# Designing a minibinder against a DUF3606 protein

The target is a DUF3606 domain-containing protein from Comamonadaceae.

Target sequence: MIHPQDSERSSRKERIDLSHDYAVCAWARHFNVSEKKVKEAVAAVGDDADRVREHLQKASPRSERPSSH

Starting binder sequence: SNAPPNAPLSRRQIRLLLRLTRRMIRELRRHPGESPRRILRRVYRRELRRTRDRRVARQMRLLFRLIVILAGADQIRETVEDVYDKLEKAEAAQ

Backbone model:
Amino acid sequence: MIHPQDSERSSRKERIDLSHDYAVCAWARHFNVSEKKVKEAVAAVGDDADRVREHLQKASPRSERPSSH
Amino acid sequence: SNAPPNAPLSRRQIRLLLRLTRRMIRELRRHPGESPRRILRRVYRRELRRTRDRRVARQMRLLFRLIVILAGADQIRETVEDVYDKLEKAEAAQ
Repeated sequence: MIHPQDSERSSRKERIDLSHDYAVCAWARHFNVSEKKVKEAVAAVGDDADRVREHLQKASPRSERPSSH
Repeated sequence: SNAPPNAPLSRRQIRLLLRLTRRMIRELRRHPGESPRRILRRVYRRELRRTRDRRVARQMRLLFRLIVILAGADQIRETVEDVYDKLEKAEAAQ
């Protein structure tokens, strides 16, 4: 797997378009959050997908790694 | 009081996007052993070639990016279905 190259490609600064409901739902699936959380994140940090990803990660208490076994 | 150049899509335009997403879902079901990205690229290219409406073509390109490029491989089917549902609701609201 080549992960360092993925990090450079993600800096392409994808922009999140909220003008169509079908686009919002696709972004919500990409981030694995609700559509409401996508819209709230864009309102907070702008439409840069990398900034939105960072915002959503800080707002979520590491739920993807719960200690529950 | 100038109308914005990004007026909402017409019912006819939404139906063309619905046709694209319906065909994506159908072809994914018909070819379970083929790569989903390959299937969807083939459907996308065929429908884009047949489209004369510039606004619809732009939205087809957007949908291809959102469904095929940005979605994880295991999320492609669910993403297409969600997009189809949103488009169907948008058509009904017209």

Every structure and every effect on binding described here is inferred by computation, and none has been measured.

## Around the target's Tyr22

Val83, on the binder's helix 4, only grazes the target's Tyr22 and Cys25. Would you call Val83→Tyr a favourable edit for binding?

No, it is predicted to be unfavourable, and we keep valine. The variant cannot be placed on the target with confidence, so we have no new contacts to read. A plausible reason is that the site suits a small nonpolar side chain and has too little room for a tyrosine ring.

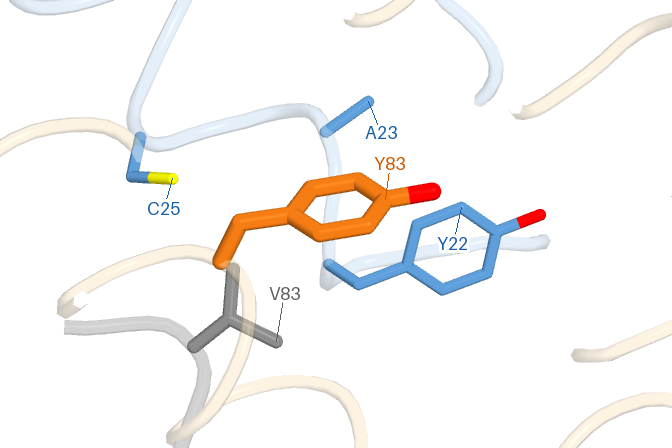
Val83→Tyr, with the old side chain in gray, the new one in orange, and the target's Tyr22, Ala23 and Cys25 in blue. These views use one predicted model apiece and draw its polar contacts as dashes; the description keeps to bonds found in a majority of the models.

From helix 1, the binder's Leu17 rests against the target's Tyr22. Does Leu17→Arg bind more tightly than the working design?

No, predicted binding is essentially unchanged, so leucine stays. Arginine still lies against Tyr22 and adds a hydrogen bond to it, while the binder's Leu66 and Leu70 pick up the target's Tyr22 and Ala26, respectively. Perhaps the cost of drawing a charged group away from water cancels these gains.

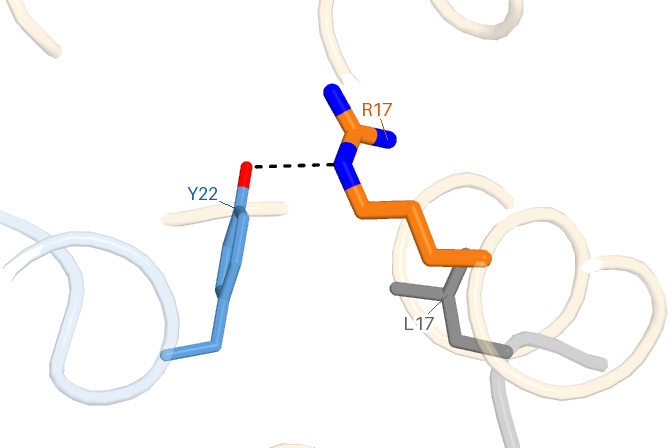
Leu17→Arg beside the target's Tyr22.

The binder's Leu63 meets the same tyrosine from helix 3. Which better describes Leu63→Lys, a stronger binder or a weaker one?

Neither: it is modelled to bind equivalently, and the edit is left behind. Lysine makes no lasting contact with the target, and the binder shifts. Its Leu66 moves from the target's Ala26 and Trp27 to Tyr22, its Ile69 takes over the vacated patch, and its Lys86 loses a salt bridge to the target's Glu35. The nonpolar neighbours seem able to cover for the missing leucine.

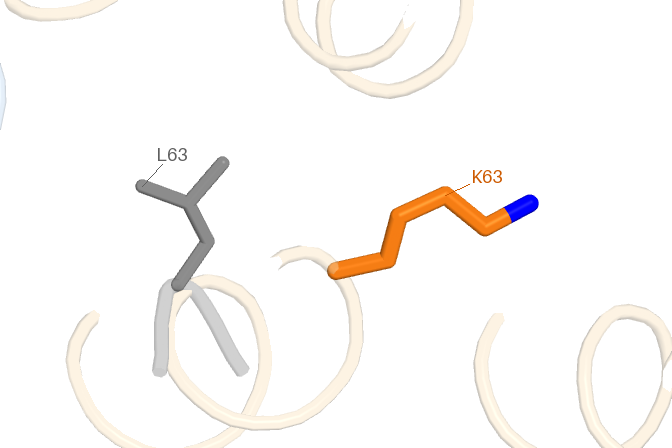
Leu63→Lys, with the old binder laid onto the new pose and no target residue close enough to draw.

## Helix 4 and the neighbouring face of helix 3

The binder's Lys86, on helix 4, lies along the target's Asp21, Tyr22 and Cys25 and forms that salt bridge with Glu35. Is Lys86→Ile a favourable change?

No, the prediction is unfavourable, and lysine stays. No reliable bound arrangement emerges. Lysine offers a long hydrocarbon stem for packing and a positive tip for pairing with an acid, and the shorter, uncharged isoleucine probably replaces only part of the stem.

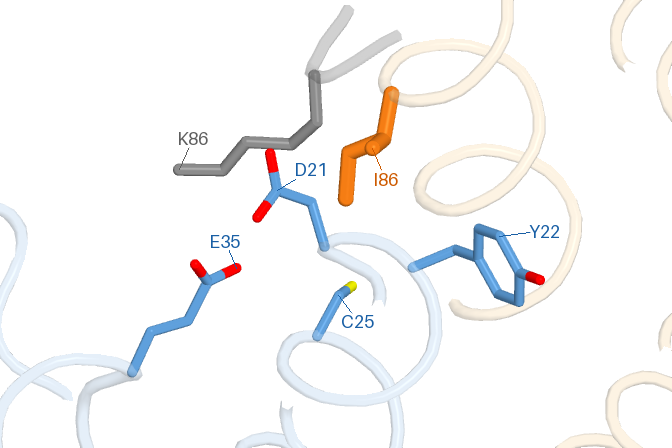
Lys86→Ile among the target's Asp21, Tyr22, Cys25 and Glu35.

Suppose the side chain that makes this packing and salt bridge is removed altogether. Does Lys86→Gly bind more tightly than the working design?

No, computed binding is far weaker, and the edit is dropped. The binder's position on the target becomes uncertain. Glycine supplies neither stem nor charge, and its flexible backbone tends to destabilize helices, which together could explain the size of the loss.

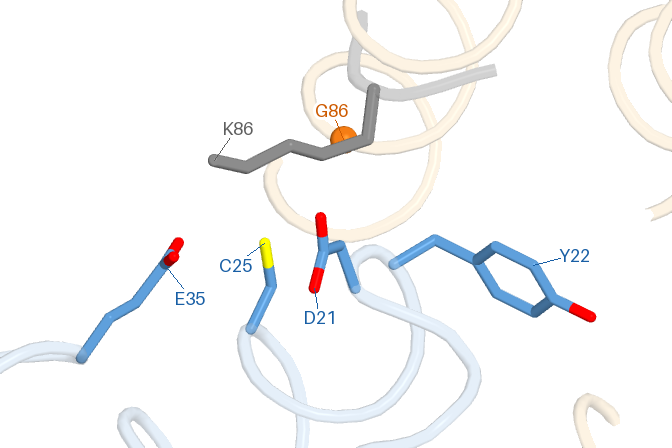
Lys86→Gly, shown with the target's Asp21, Tyr22, Cys25 and Glu35.

Methionine is long and unbranched, like the lysine that reaches past the target's Tyr22 and Cys25 to Glu35. Is Lys86→Met a stronger binder or a weaker one?

A weaker one, by prediction, so we again keep lysine. This complex, too, cannot be modelled with confidence. Because methionine roughly mimics the stem but cannot form a salt bridge, the result suggests that the positive charge itself matters.

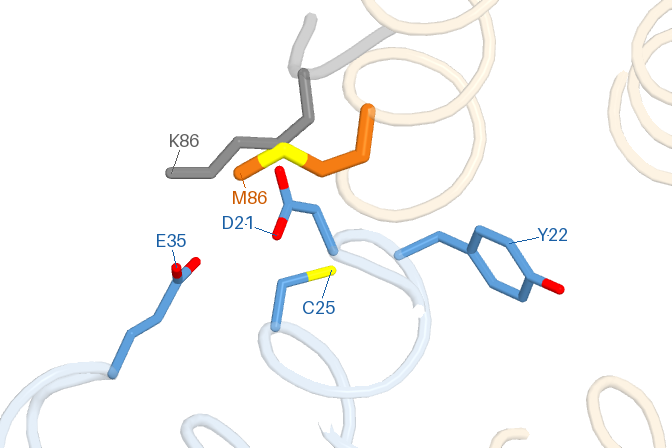
Lys86→Met next to the target's Asp21, Tyr22, Cys25 and Glu35.

Further along helix 4, the binder's Glu88 has no persistent contact with the target. Would you expect Glu88→Ala to favour binding?

It is predicted to be neutral, neither helpful nor harmful, and the working design keeps glutamate. Alanine does not engage the target either. Residues two apart on a helix point in nearly opposite directions, so position 88 probably faces away from the surface that the binder's Lys86 touches.

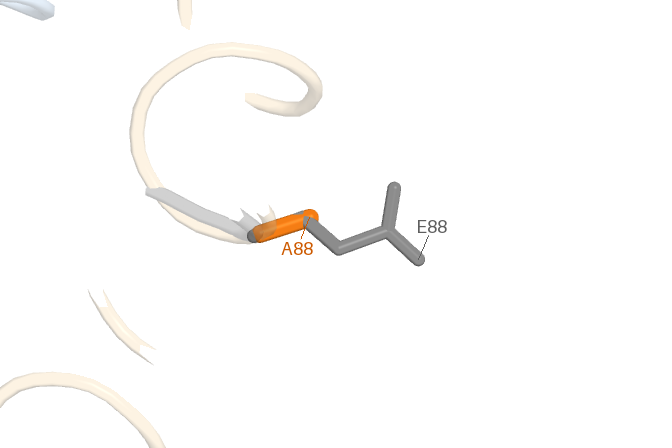
Glu88→Ala, with the old binder laid onto the new pose and no target residue near enough to show.

Across on helix 3, the binder's Leu66 sits against the target's Ala26 and Trp27. Does Leu66→Glu hold the target more tightly?

No, modelled binding is weaker, and leucine is retained. Glutamate only skims the target's Ala23, Ala26 and Trp27, although the binder's Asp82 gains contact with the target's Cys25. A patch of alanine and tryptophan offers a carboxylate little in exchange for the water it must shed, which likely accounts for the loss.

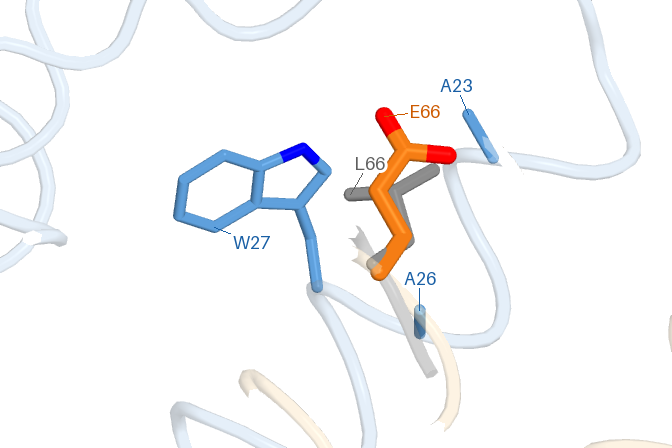
Leu66→Glu facing the target's Ala23, Ala26 and Trp27.

Return to the binder's Lys86, stretched over the target's Asp21, Tyr22 and Cys25 towards Glu35. Does Lys86→Phe make a stronger binder or a weaker one?

A much weaker one, the prediction says, and lysine remains. There is no trustworthy bound structure to inspect. Phenylalanine gives up the charge, as methionine does, and its broad, rigid ring may also fit poorly where a slender chain lay.

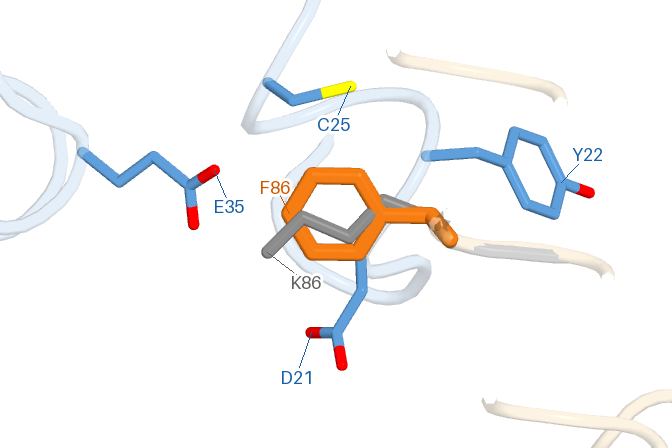
Lys86→Phe, with the variant laid onto the earlier design's pose beside the target's Asp21, Tyr22, Cys25 and Glu35.

Next door, the binder's Leu87 presses against the target's Tyr22. Is Leu87→Gly favourable for binding?

No, it is computed to be strongly unfavourable, and we keep leucine. The variant finds no well-defined seat on the target. The likely cause is the loss of nonpolar cover for the tyrosine ring, perhaps compounded by a less stable helix.

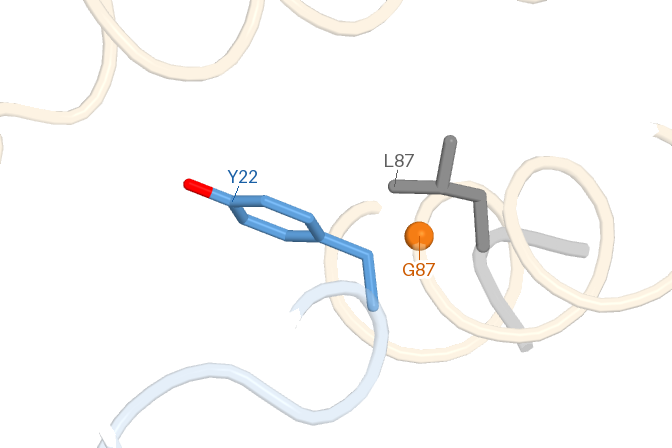
Leu87→Gly beside the target's Tyr22.

Consider again the binder's Val83, in light contact with the target's Tyr22 and Cys25. Does Val83→Thr, which swaps a methyl group for a hydroxyl, bind more tightly?

No, binding is predicted to be weaker, so valine stays. Threonine actually settles against Tyr22, so the contacts alone do not explain the loss. Partly burying a hydroxyl may be costly. Taken with the tyrosine variant, this suggests that position 83 prefers a side chain that is both small and nonpolar.

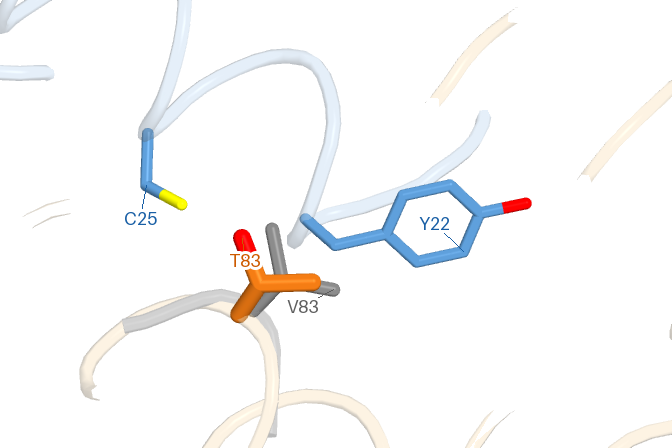
Val83→Thr with the target's Tyr22 and Cys25.

What about threonine in place of the binder's Lys86, which touches the target's Asp21, Tyr22 and Cys25 and pairs with Glu35? Is Lys86→Thr stronger or weaker than the working design?

Weaker, as modelled, and the working design is still the starting sequence. Threonine keeps contact with Asp21 and Tyr22 but loses Cys25 and the salt bridge, while the binder's Asn6 newly meets the target's Ser19. Every replacement tried here lacks lysine's combination of reach and positive charge, which is the simplest explanation for their shared decline.

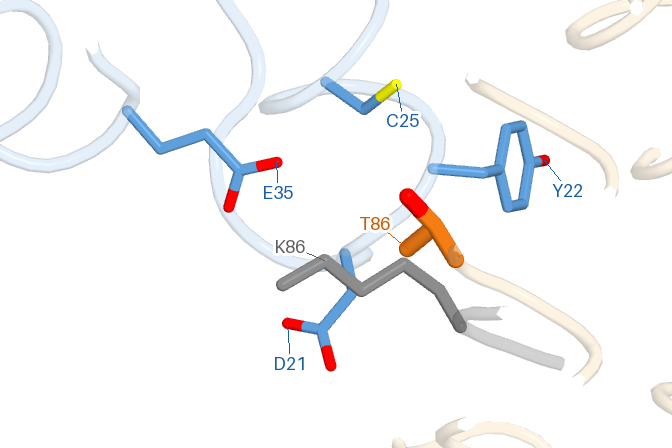
Lys86→Thr among the target's Asp21, Tyr22, Cys25 and Glu35.

## The target's His20 and Tyr22

On helix 3, the binder's Gln59 forms a hydrogen bond with the target's Tyr22. Would you say Gln59→His is a favourable edit?

Yes, it is predicted to be favourable, and His59 enters the working design. Histidine preserves the hydrogen bond and also nestles against both Tyr22 and the target's loop residue His20. Elsewhere, the binder's Leu62 gains contact with Tyr22, and its Gln75 with the target's Arg29. The benefit probably comes from a ring that offers a flat packing surface while still carrying nitrogens for hydrogen bonding.

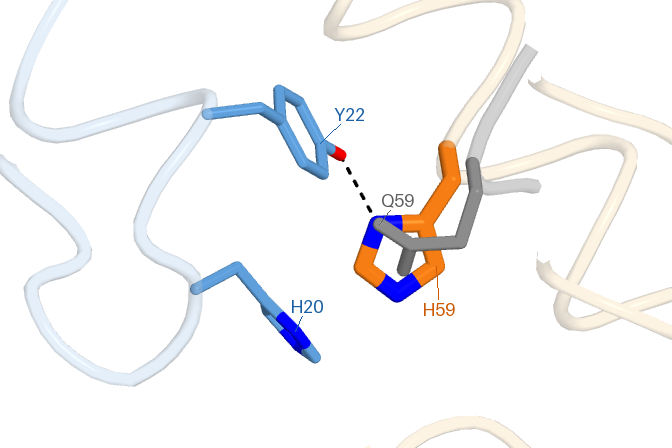
Gln59→His with the target's His20 and Tyr22.

The binder's His59 now touches the target's His20 and Tyr22 and hydrogen-bonds to the latter. Does His59→Ile bind more tightly than this new working design?

No, computed binding is weaker, and histidine stays. Isoleucine still leans on Tyr22, but the hydrogen bond and the His20 contact disappear. The binder's Leu9 and Thr79 gain contacts with the target's Tyr22 and Arg29, while its Leu62, Leu66 and Gln75 lose theirs with Tyr22, Ala23 and Arg29, respectively. Glutamine offers the hydrogen bond and isoleucine offers packing, and this position appears to reward having both.

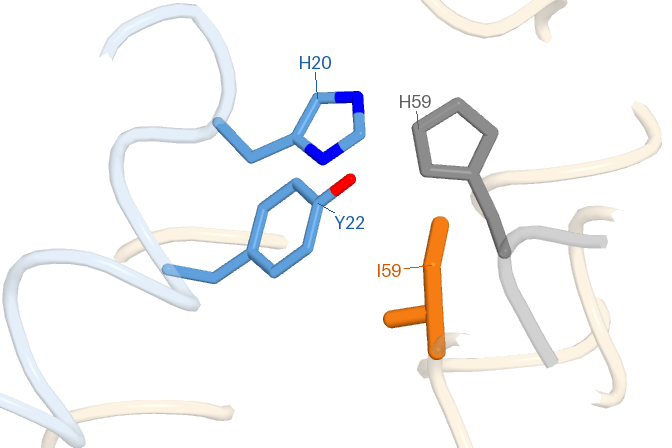
His59→Ile next to the target's His20 and Tyr22.

Recall that the binder's Leu87 covers the target's Tyr22 from helix 4. Which describes Leu87→Glu better, a stronger binder or a weaker one?

A far weaker one in the prediction, so leucine is kept. The variant has no convincing placement on the target. Glutamate suits a helix much better than glycine does, yet both suffer badly, which points to the nonpolar contact with Tyr22 as leucine's likely contribution.

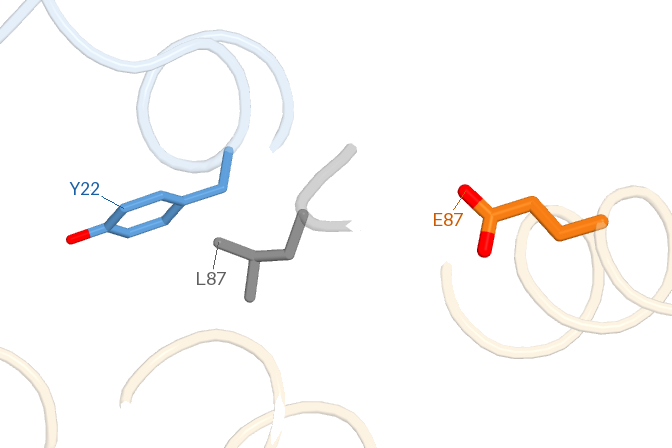
Leu87→Glu, with the variant laid onto the earlier design's pose beside the target's Tyr22.

In the working design, Leu9 lies in a loop near the binder's amino terminus and just brushes the target's His20. Is Leu9→Gln a favourable change?

No, it is predicted to be markedly unfavourable, and leucine remains. Glutamine keeps no stable contact with the target, and the binder's Gln75 lets go of the target's Arg29. These small changes do not explain so large a drop. Leucine might help hold its own loop in place, but that is conjecture.

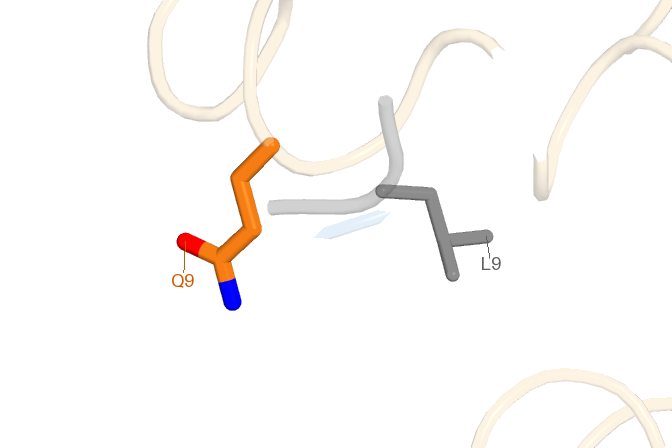
Leu9→Gln, with the old binder laid onto the new pose and no target residue close enough to appear.

## The loop after helix 3

In the working design, the binder's loop residue Ile69 rests against the target's Ser10 and shares a backbone hydrogen bond with it. Does Ile69→Pro bind more tightly?

Yes, it is predicted to bind more tightly, and Pro69 joins the working design. Proline itself makes only glancing contact with the target's His30, but the binder shifts. Its Leu66 gains a backbone hydrogen bond to His30 and leaves the target's Ala23. Its Leu62 moves from the target's Tyr22 to Trp27, which its Leu70 releases, and its Leu17 comes against Tyr22. Proline restricts the backbone, so it may help by shaping the loop and seating the neighbouring residues better.

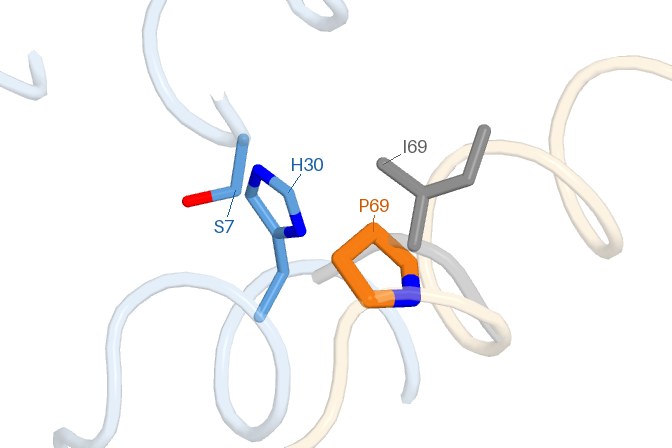
Ile69→Pro, with the old binder laid onto the new pose and the target's Ser7 and His30 drawn.

## The interface as a whole

The best design overall carries Gln59→His + Ile69→Pro. It is predicted to bind far better than the starting design, and its interface is modelled with confidence.

Final binder sequence: SNAPPNAPLSRRQIRLLLRLTRRMIRELRRHPGESPRRILRRVYRRELRRTRDRRVARHMRLLFRLIVPLAGADQIRETVEDVYDKLEKAEAAQ

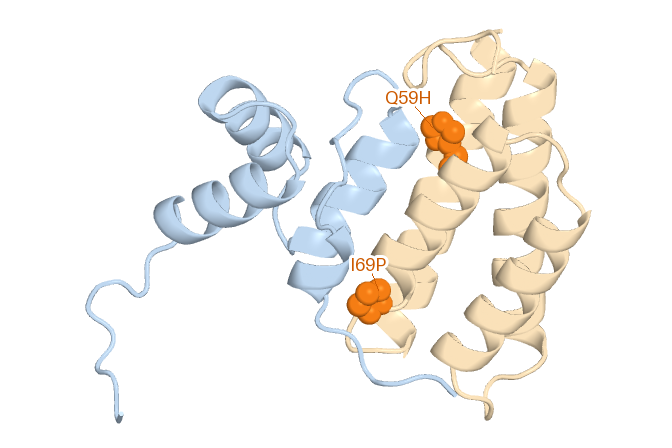
The whole final complex, with the target in pale blue, the binder in pale orange, and the side chains changed by Gln59→His + Ile69→Pro as orange spheres.

So what does this target want from a binder? Above all, the predictions favour a largely nonpolar cradle for its Tyr22, built from the binder's Leu17, His59, Leu63, Val83, Leu87 and the stem of Lys86. Among the residues tried, position 87 does best with leucine, position 83 with a small nonpolar side chain, and position 59 with a ring that can also hydrogen-bond. Positions 17 and 63 each tolerate a long, positively charged replacement, without predicted gain.

Around that centre, the predictions favour leucine at binder position 66 over the target's Ala26, Trp27 and His30, leucine at position 9 beside the target's His20, and proline in the loop at position 69. They also favour lysine at position 86, reaching to the target's Glu35. The modelled salt bridges from the binder's Arg65 to the target's Glu14, and from its Glu78 and Asp82 to the target's Arg29, add complementary charge, though no round tests them.

The predictions argue against glutamate at binder positions 66 and 87, glycine at 86 and 87, bulky rings at 83 and 86, and polar substitutes at 9 and 83. They also disfavour giving up the hydrogen bond at 59 or the positive charge at 86.